The nanobody covered a patch of bacterial thioredoxin made up of the active-site region and the loops beside it. Thioredoxin is a small redox protein that reduces disulfides in other proteins. All statements here about structure and binding come from computational predictions, not from experiments.

Target sequence: MSNTVKVTDDTFKAEVLESDVPVIVDFWATWCGPCLQIAPILEELAGEYAGKVKIAKLDSDENPAITAAYGVVSIPTLNFYSGGELVKSIVGGRPKRILVEEIDALLS

Starting nanobody: QVQLVESGGGLVQAGGSLRLSCGASGTTSILPWMGWYRQASGKQRELVASITDDGITYYADSVKGRFTISRDNAKNTVYLQMNSLKPEDTAVYYCKAALEEGYEFVFYWGQGTQVTVSS

Modelled complex:
């Protein structure tokens, strides 16, 4: 059972923009080694912050509309949404410690 | 600076064939992923087919059995063989590639090539 939520171009509004909690969207692809390396960290964080933040995954190859709409030109990229707005973008992989700092800042 | 240049588009009658090419310049690295998207007038851009550097392919359901993607890694070139073309295949076809730069993969797009399928 996965703690992260799959989102697509069609479900992005409901799952991300209309969410009652902040949402972190992971833009990734199946061939992207660094993307695959952060996936287990995101699963851990989704469990640790359950009810406080939602962590979503969006395959950038299959979802070009949202990828383009938010200017995502490289992966991995983590976009942080709160209240229906993009509030922070992190490009490139980061260790868990850095992601915890960013999530805690988002929730403070 | 990486550039993608598409060629091979044009006007063709239904049932006909076209072969699209997309060459990458500005890098000597083998691109880990290359793909073809299309965008019909008034519609969202959609993934049509893709191929990894080790040959793993994907096809949209609407083109399976009719389109074949292939690549030449030495030339950083991807091909789309389009057979049994239908009017609904009419679209601008875009090449996309990813290149590793540091600890991230950067996306590059071509400018597109028009495919028009007449009845």
């Amino acid at each position: 059972m996965s703690n992260t939520v799959k989102v697509t171009d069609d479900t992005f509004k409901a799952e991300v923009l209309e969410s009652d909690v902040p949402v972190i969207v992971d833009f990734w692809a199946t061939w992207c080694g660094p993307c695959l390396q952060i996936a287990p960290i995101l699963e851990e964080l989704a469990g640790e912050y359950a009810g406080k933040v939602k962590i979503a995954k969006l395959d950038s190859d299959e979802n070009p509309a949202i990828t383009a709409a938010y200017g995502v030109v490289s992966i991995p990229t983590l976009n942080f949404y709160s209240g229906g707005e993009l509030v922070k973008s992190i490009v490139g992989g980061r260790p868990k410690r850095i992601l915890v700092e960013e999530i805690d800042a988002l929730l403070s | 600076q990486v550039q993608l240049v598409e060629s091979g588009g044009g006007l063709v009658q239904a049932g006909g064939s076209l072969r699209l090419s997309c060459g990458a310049s500005g890098t000597t690295s083998i691109l880990p992923w290359m793909g073809w998207y299309r965008q019909a007038s008034g519609k969202q851009r959609e993934l049509v087919a893709s191929i990894t550097d080790d040959g793993i392919t994907y096809y949209a359901d609407s083109v399976k059995g009719r389109f074949t993607i292939s690549r030449d890694n030495a030339k950083n070139t991807v091909y789309l063989q389009m057979n049994s073309l239908k009017p609904e295949d009419t679209a601008v076809y875009y090449c996309k590639a990813a290149l590793e730069e540091g600890y991230e993969f950067v996306f590059y797009w071509g400018q597109g090539t028009q495919v028009t399928v007449s009845s």

Residues are numbered sequentially along each chain, not by an antibody scheme. Edited residues always belong to the nanobody, and the residues they touch to the target. At the start, nanobody Trp33 in CDR1 and framework residues Tyr37 and Leu47 gathered around target Asp61, while CDR3 ran along target Val73 to Ile75 and reached Trp31. Each trial was built on, and compared with, the best design so far, called the current lead.

The first trial made three CDR3 edits: Lys96 to Asn, Phe105 to Leu and Val106 to Ile. Lys96 had grazed target Ser60 and Asp61, and Val106 had rested on Ser74. Phe105 had lain against Trp31, Cys32 and Pro34, its backbone hydrogen-bonded to that of Ile75. Computed binding went down sharply. The variant could not be placed reliably, so the cause remained unclear.

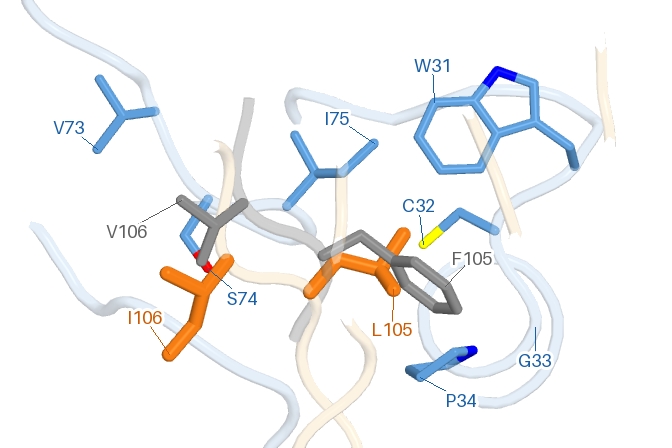
Phe105 to Leu and Val106 to Ile near target Trp31, Pro34 and Ser74, with old side chains gray, new ones orange and target residues blue. These views use one predicted model apiece and draw its polar contacts as dashes; the text counts only contacts that most of the models share.

Trial 2 paired Phe105 to Leu, at the active-site contact, with Trp33 to Asn. Trp33 had touched target Trp31 and hydrogen-bonded to Asp61. This design was predicted to bind worse. Leu105 kept the same partners, but Asn33 reached only Trp31. Target Asp61 gained a hydrogen bond from nanobody Tyr37 and a salt bridge from Lys96, which apparently did not make up for the smaller side chains.

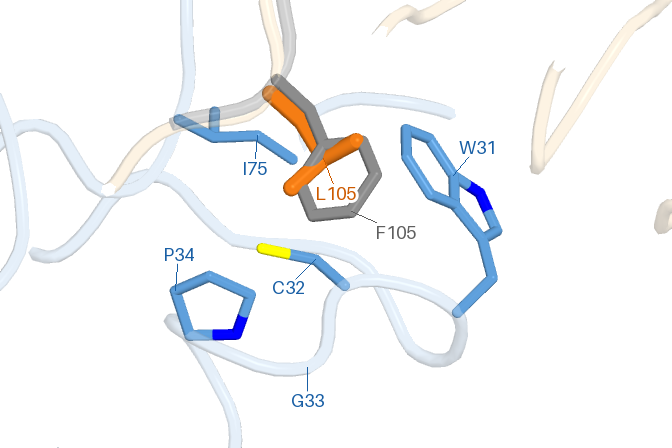
Phe105 to Leu beside target Trp31, Cys32 and Pro34.

Next came Pro32 to Leu, at a CDR1 position without a lasting contact, and Glu104 to Pro, replacing a hydrogen-bond partner of target Ser74. Predicted affinity fell steeply, and no dependable binding mode emerged. Proline restricts the backbone and lacks a polar side chain, so moving it out of one loop and into another may have disturbed either.

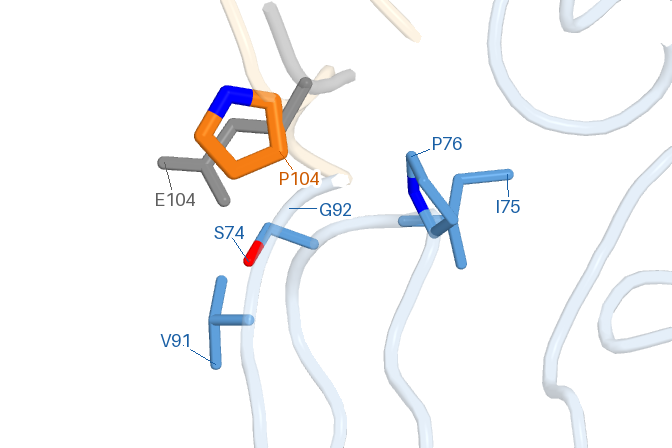
Glu104 to Pro near target Ser74 and Val91.

Trial 4 combined Pro32 to Tyr, Tyr103 to Lys and Phe105 to Asn. Pro32 had lain clear of the target, Tyr103 had brushed Pro34, Pro76, Gly92 and Gly93, and Phe105 had covered the active site. The variant was predicted to bind far more weakly, and its position was uncertain. A small amide was plausibly a poor match for the nonpolar surface under position 105.

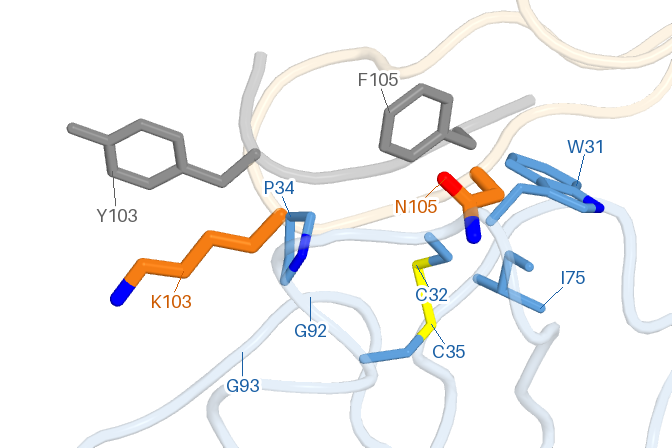
Phe105 to Asn and Tyr103 to Lys, laid onto the earlier design's pose near target Trp31, Pro34 and Gly92.

Trial 5 changed Ile56 to Thr, at a CDR2 position away from the target, and Glu104 to Arg, at the contact with target Ser74. Computed binding went up greatly, and both edits entered the current lead. Arg104 kept the hydrogen bond and extended to Val91, while Thr56 made no steady contact. Arginine's longer reach was a likely contributor, although neither edit was tried alone.

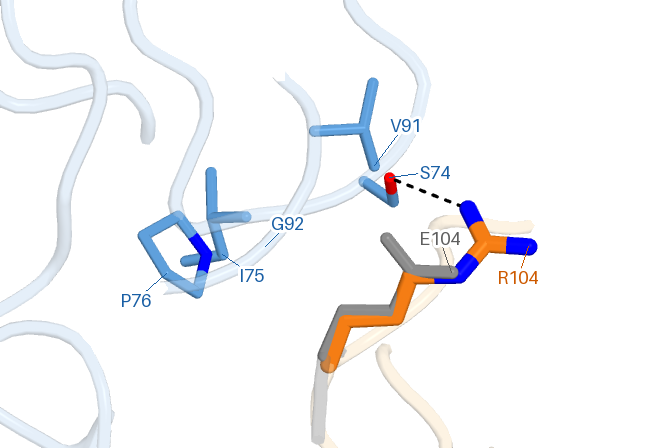
Glu104 to Arg beside target Ser74 and Val91.

Trial 6 introduced Arg104 to Phe, Phe105 to Asn and Phe107 to Trp. The first two positions had contacted target Ser74 and Val91 and the active site, respectively. Phe107 had nestled among Trp31, Ser60, Val73 and Ile75, with a backbone hydrogen bond to Val73. Predicted affinity fell heavily, and no trustworthy complex was obtained. Altering so much of the CDR3 contact surface at once may have spoiled its fit.

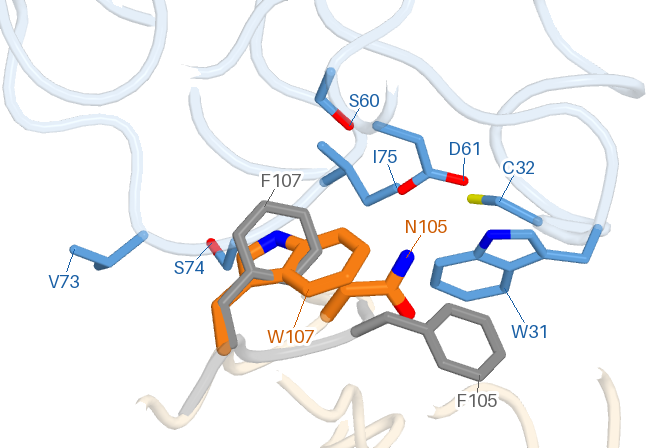
Phe107 to Trp and Phe105 to Asn, laid onto the earlier design's pose near target Trp31, Val73 and Ile75.

In trial 7, Tyr58 to Asn in CDR2 accompanied Tyr103 to Leu. The first tyrosine had skimmed target Glu62, and the second Pro34, Pro76 and Gly92. Computed binding was essentially unchanged, and the edits were not kept. The new contacts were similarly faint, suggesting that neither ring had contributed much.

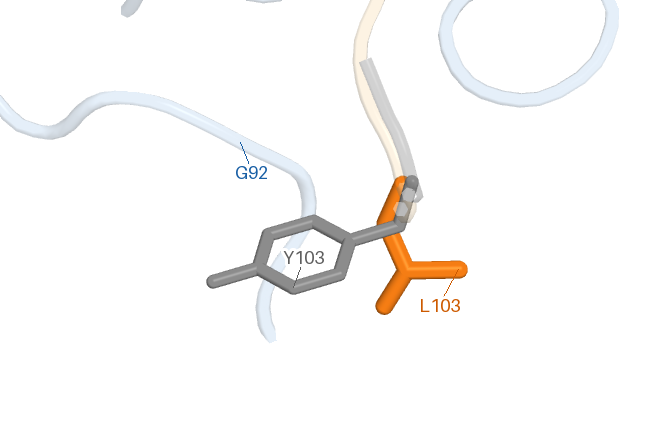
Tyr103 to Leu near target Gly92.

Trial 8 made two CDR2 edits, Thr52 to Val and Tyr58 to Lys, at residues only lightly in touch with target Trp31 and Glu62, respectively. The design was predicted to bind more tightly and became the current lead. Val52 settled against Trp31, and Lys58 formed a salt bridge with Glu62. Either could explain the gain, since a methyl in place of a hydroxyl suits an indole ring and a positive charge suits a carboxylate.

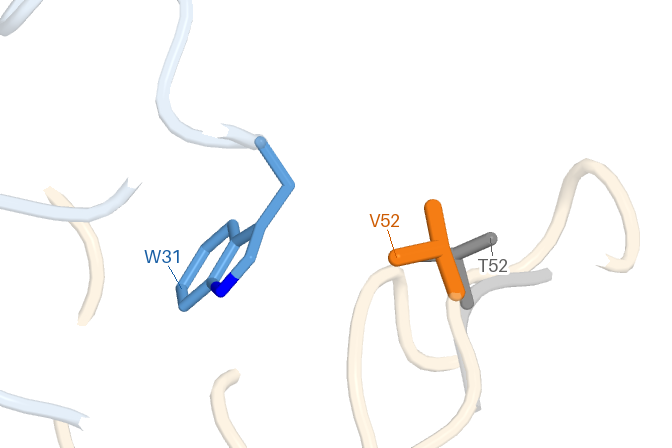
Thr52 to Val beside target Trp31.

Trial 9 tested Trp33 to His and Phe105 to Met. Both old rings had flanked target Trp31, with Trp33 also bonding to Asp61 and Phe105 reaching Cys32 and Pro34. Computed binding went down a long way. His33 kept the hydrogen bond but lay less fully against Asp61, Met105 lost Pro34, and nanobody Phe107 came away from Trp31. Despite added contacts to target Asp61 and Ala65, the thinner packing probably cost more.

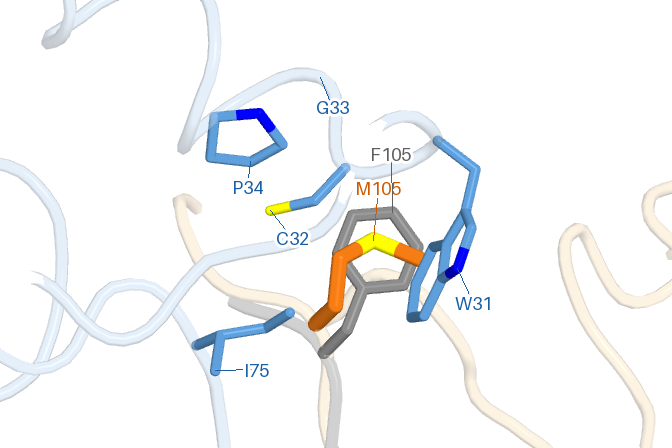
Phe105 to Met beside target Trp31, Cys32 and Pro34.

Trial 10 brought together Pro32 to Ala, Leu99 to Lys and Tyr103 to Lys. The first two had no persistent contacts, and Tyr103 had only brushed target Pro34 and Pro76. Predicted affinity rose, and all three edits joined the current lead. Ala32 now grazed Trp31, but little else changed, so the contacts did not explain the gain. Added positive charge may have suited this acidic target.

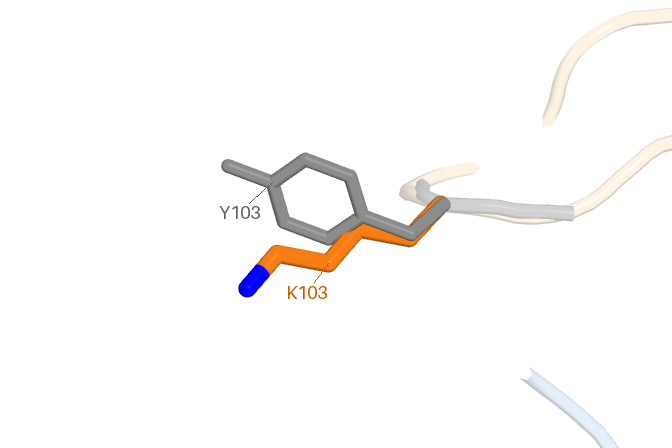
Tyr103 to Lys, with no target residue close enough to be drawn.

Trial 11 changed Phe105 to Trp, over the active site, and Phe107 to Leu, between target Trp31, Ser60, Val73 and Ile75. The result was predicted to bind much worse. Trp105 added packing with Ile75, but Leu107 reached neither Trp31 nor Ser60. Nanobody Leu47 and Val52 also lost their contacts, although Lys96 paired with target Asp61. Both backbone hydrogen bonds survived, which pointed to side-chain fit as the problem.

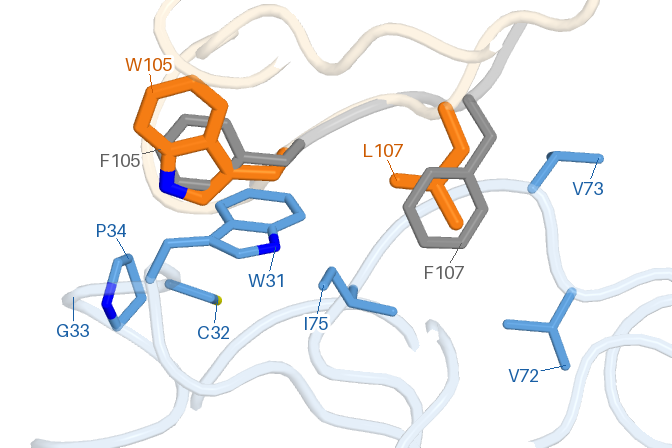
Phe105 to Trp and Phe107 to Leu near target Trp31, Val73 and Ile75.

In trial 12, Trp33 to Arg replaced the ring spanning target Trp31 and Asp61, and Lys103 to Tyr replaced a residue just within reach of Pro34 and Pro76. Predicted affinity fell. Arg33 still touched Trp31 and formed a salt bridge with Asp61, while Tyr103 met Pro34 and hydrogen-bonded to target Gln37. Nanobody Leu47, however, lost Asp61. The new polar bonds may have been worth less than the broad indole.

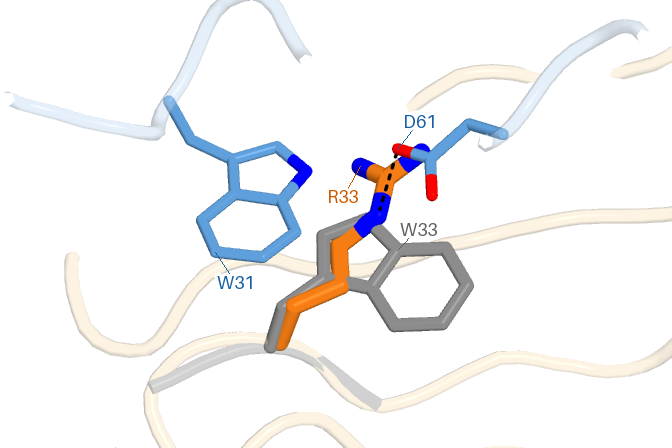
Trp33 to Arg beside target Trp31 and Asp61.

Trial 13 combined Lys96 to Tyr, at a glancing contact with target Ser60, and Phe107 to Leu, in the niche between Trp31 and Val73. The variant was predicted to bind far more weakly and had no well-defined placement. Leucine may have underfilled the niche, or tyrosine may have crowded it.

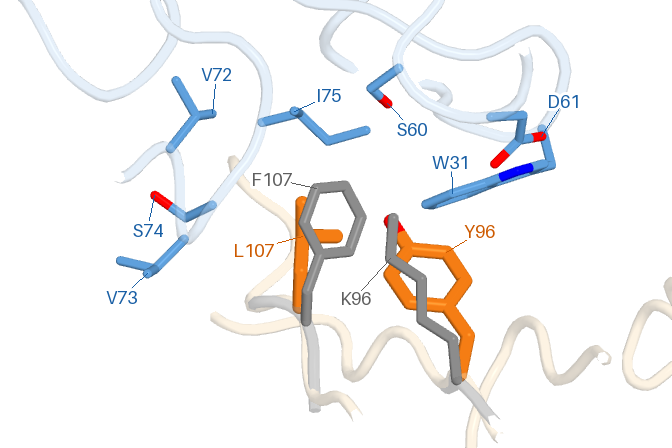
Phe107 to Leu and Lys96 to Tyr near target Trp31, Ser60 and Val73.

Trial 14 made the edits Lys58 to Arg, at the salt bridge with target Glu62, and Phe105 to Leu, against Trp31, Cys32 and Pro34. Computed binding went down markedly. Both new residues kept their predecessors' partners, so the contacts offered no explanation. Leucine's lack of a flat aromatic face was one possibility, consistent with the earlier Leu105 variants.

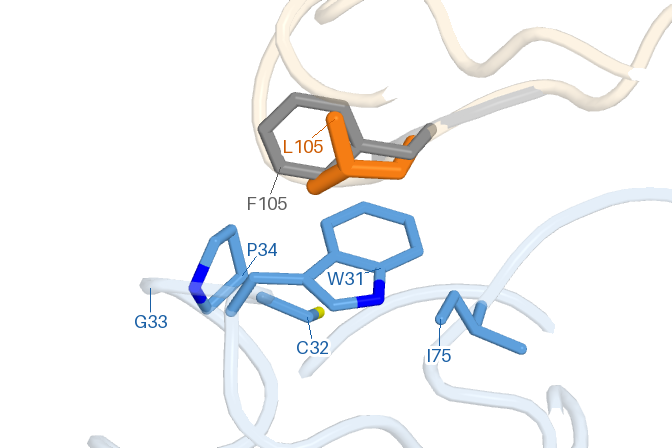
Phe105 to Leu beside target Trp31, Cys32 and Pro34.

In trial 15, Lys58 to Leu replaced the partner of target Glu62, and Val106 to Phe replaced a residue now only skimming Val73 and Ser74. Predicted affinity fell drastically, with no convincing arrangement of the two proteins. Leucine cannot form the salt bridge, and the added ring may have disturbed CDR3.

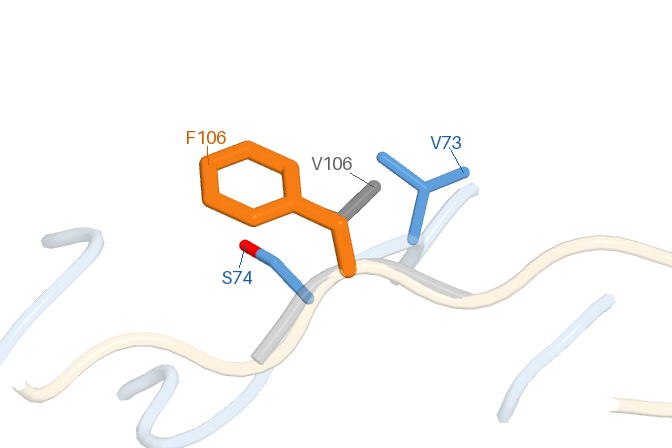
Val106 to Phe, laid onto the earlier design's pose near target Val73 and Ser74.

Trial 16 tried Val106 to Thr, at the edge of target Val73 and Ser74, with Phe107 to Tyr, in the niche beside Trp31. The design was predicted to bind about as well as the current lead, which was retained. Thr106 stayed peripheral. Tyr107 kept its backbone bond and most of the packing, and added a hydrogen bond to Asp61. At target Ser74, nanobody Phe105 gained a backbone hydrogen bond while Arg104 lost its packing. Preserving both side-chain shapes probably made the edits tolerable.

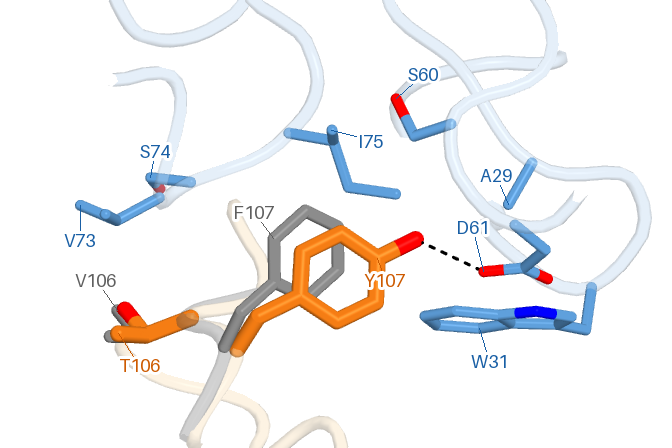
Phe107 to Tyr and Val106 to Thr near target Trp31, Asp61 and Ser74.

Trial 17 paired Val106 to Phe, at the light contact with target Val73 and Ser74, and Phe107 to Asn, at the ring lying against Trp31, Ser60, Val73 and Ile75. Computed binding went down severely. Phe106 leaned on Ser74 and nanobody Lys96 paired with Asp61, but Asn107 kept only the backbone bond to Val73. The vacated niche was the likeliest cause.

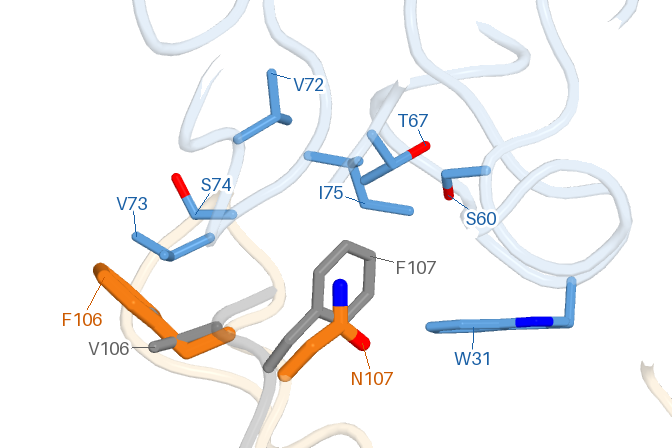
Phe107 to Asn and Val106 to Phe near target Trp31, Val73 and Ser74.

Trial 18 changed Ala98 to Pro, a CDR3 contact with target Trp31, and Arg104 to Trp, a contact with Ser74 and Val91. The variant was predicted to bind worse. Pro98 still met Trp31 and Trp104 still met Val91, but the Ser74 contact disappeared. Nanobody Trp33 lost its hydrogen bond and Leu47 and Val52 their packing, though Lys96 bridged to target Asp61. These scattered losses suggested a shift of the whole interface.

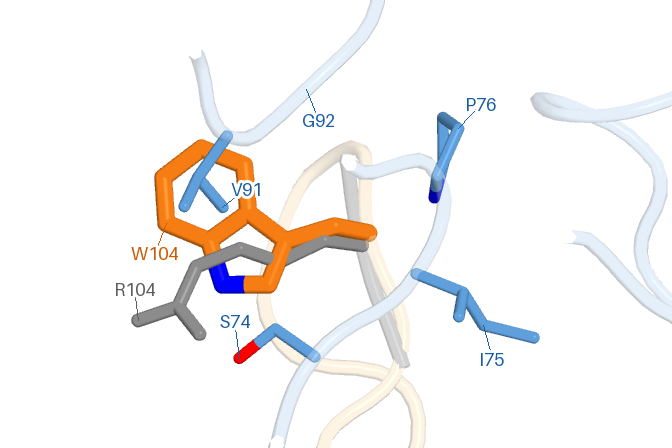
Arg104 to Trp near target Ser74 and Val91.

The best design overall was that of trial 10, carrying Ala32, Val52, Thr56, Lys58, Lys99, Lys103 and Arg104. It was predicted to bind far more tightly than the starting nanobody, with a confidently modelled interface.

Final nanobody: QVQLVESGGGLVQAGGSLRLSCGASGTTSILAWMGWYRQASGKQRELVASIVDDGTTKYADSVKGRFTISRDNAKNTVYLQMNSLKPEDTAVYYCKAAKEEGKRFVFYWGQGTQVTVSS

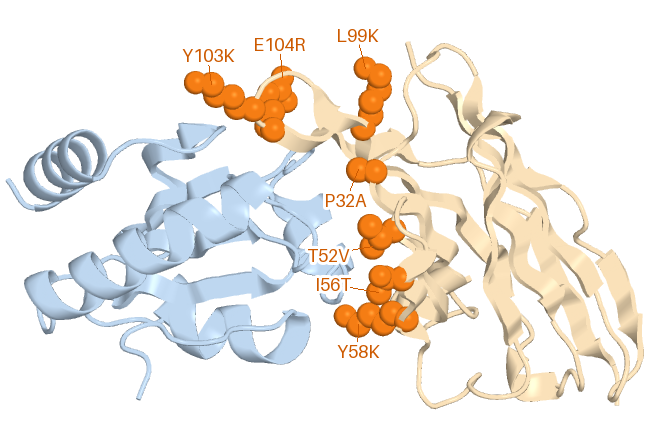
The final complex, with the target pale blue, the nanobody pale orange and side chains that differ from the start as orange spheres.

The predictions favored a binder that surrounded target Trp31 with nonpolar side chains: Trp33, Phe105 and an aromatic ring at 107 (Phe or Tyr), supported by the smaller Val52 and Ala98. They also favored a CDR3 backbone hydrogen-bonded to target Val73 and Ile75, with nanobody Trp33, Tyr37 and Leu47 enclosing target Asp61. At the rim, the preferred designs had long, positively charged side chains, with Lys58 pairing with target Glu62 and Arg104 reaching Ser74 and Val91.

Predicted affinity fell in every variant that replaced Trp33 or Phe105, put Leu, Asn or Trp at 107, or put Pro or an aromatic ring at 104. Because edits always came in groups, these are patterns rather than isolated effects. Overall, the predictions argued against trading aromatic packing for extra polar bonds, and favored keeping the aromatic core while adjusting shape and charge around it.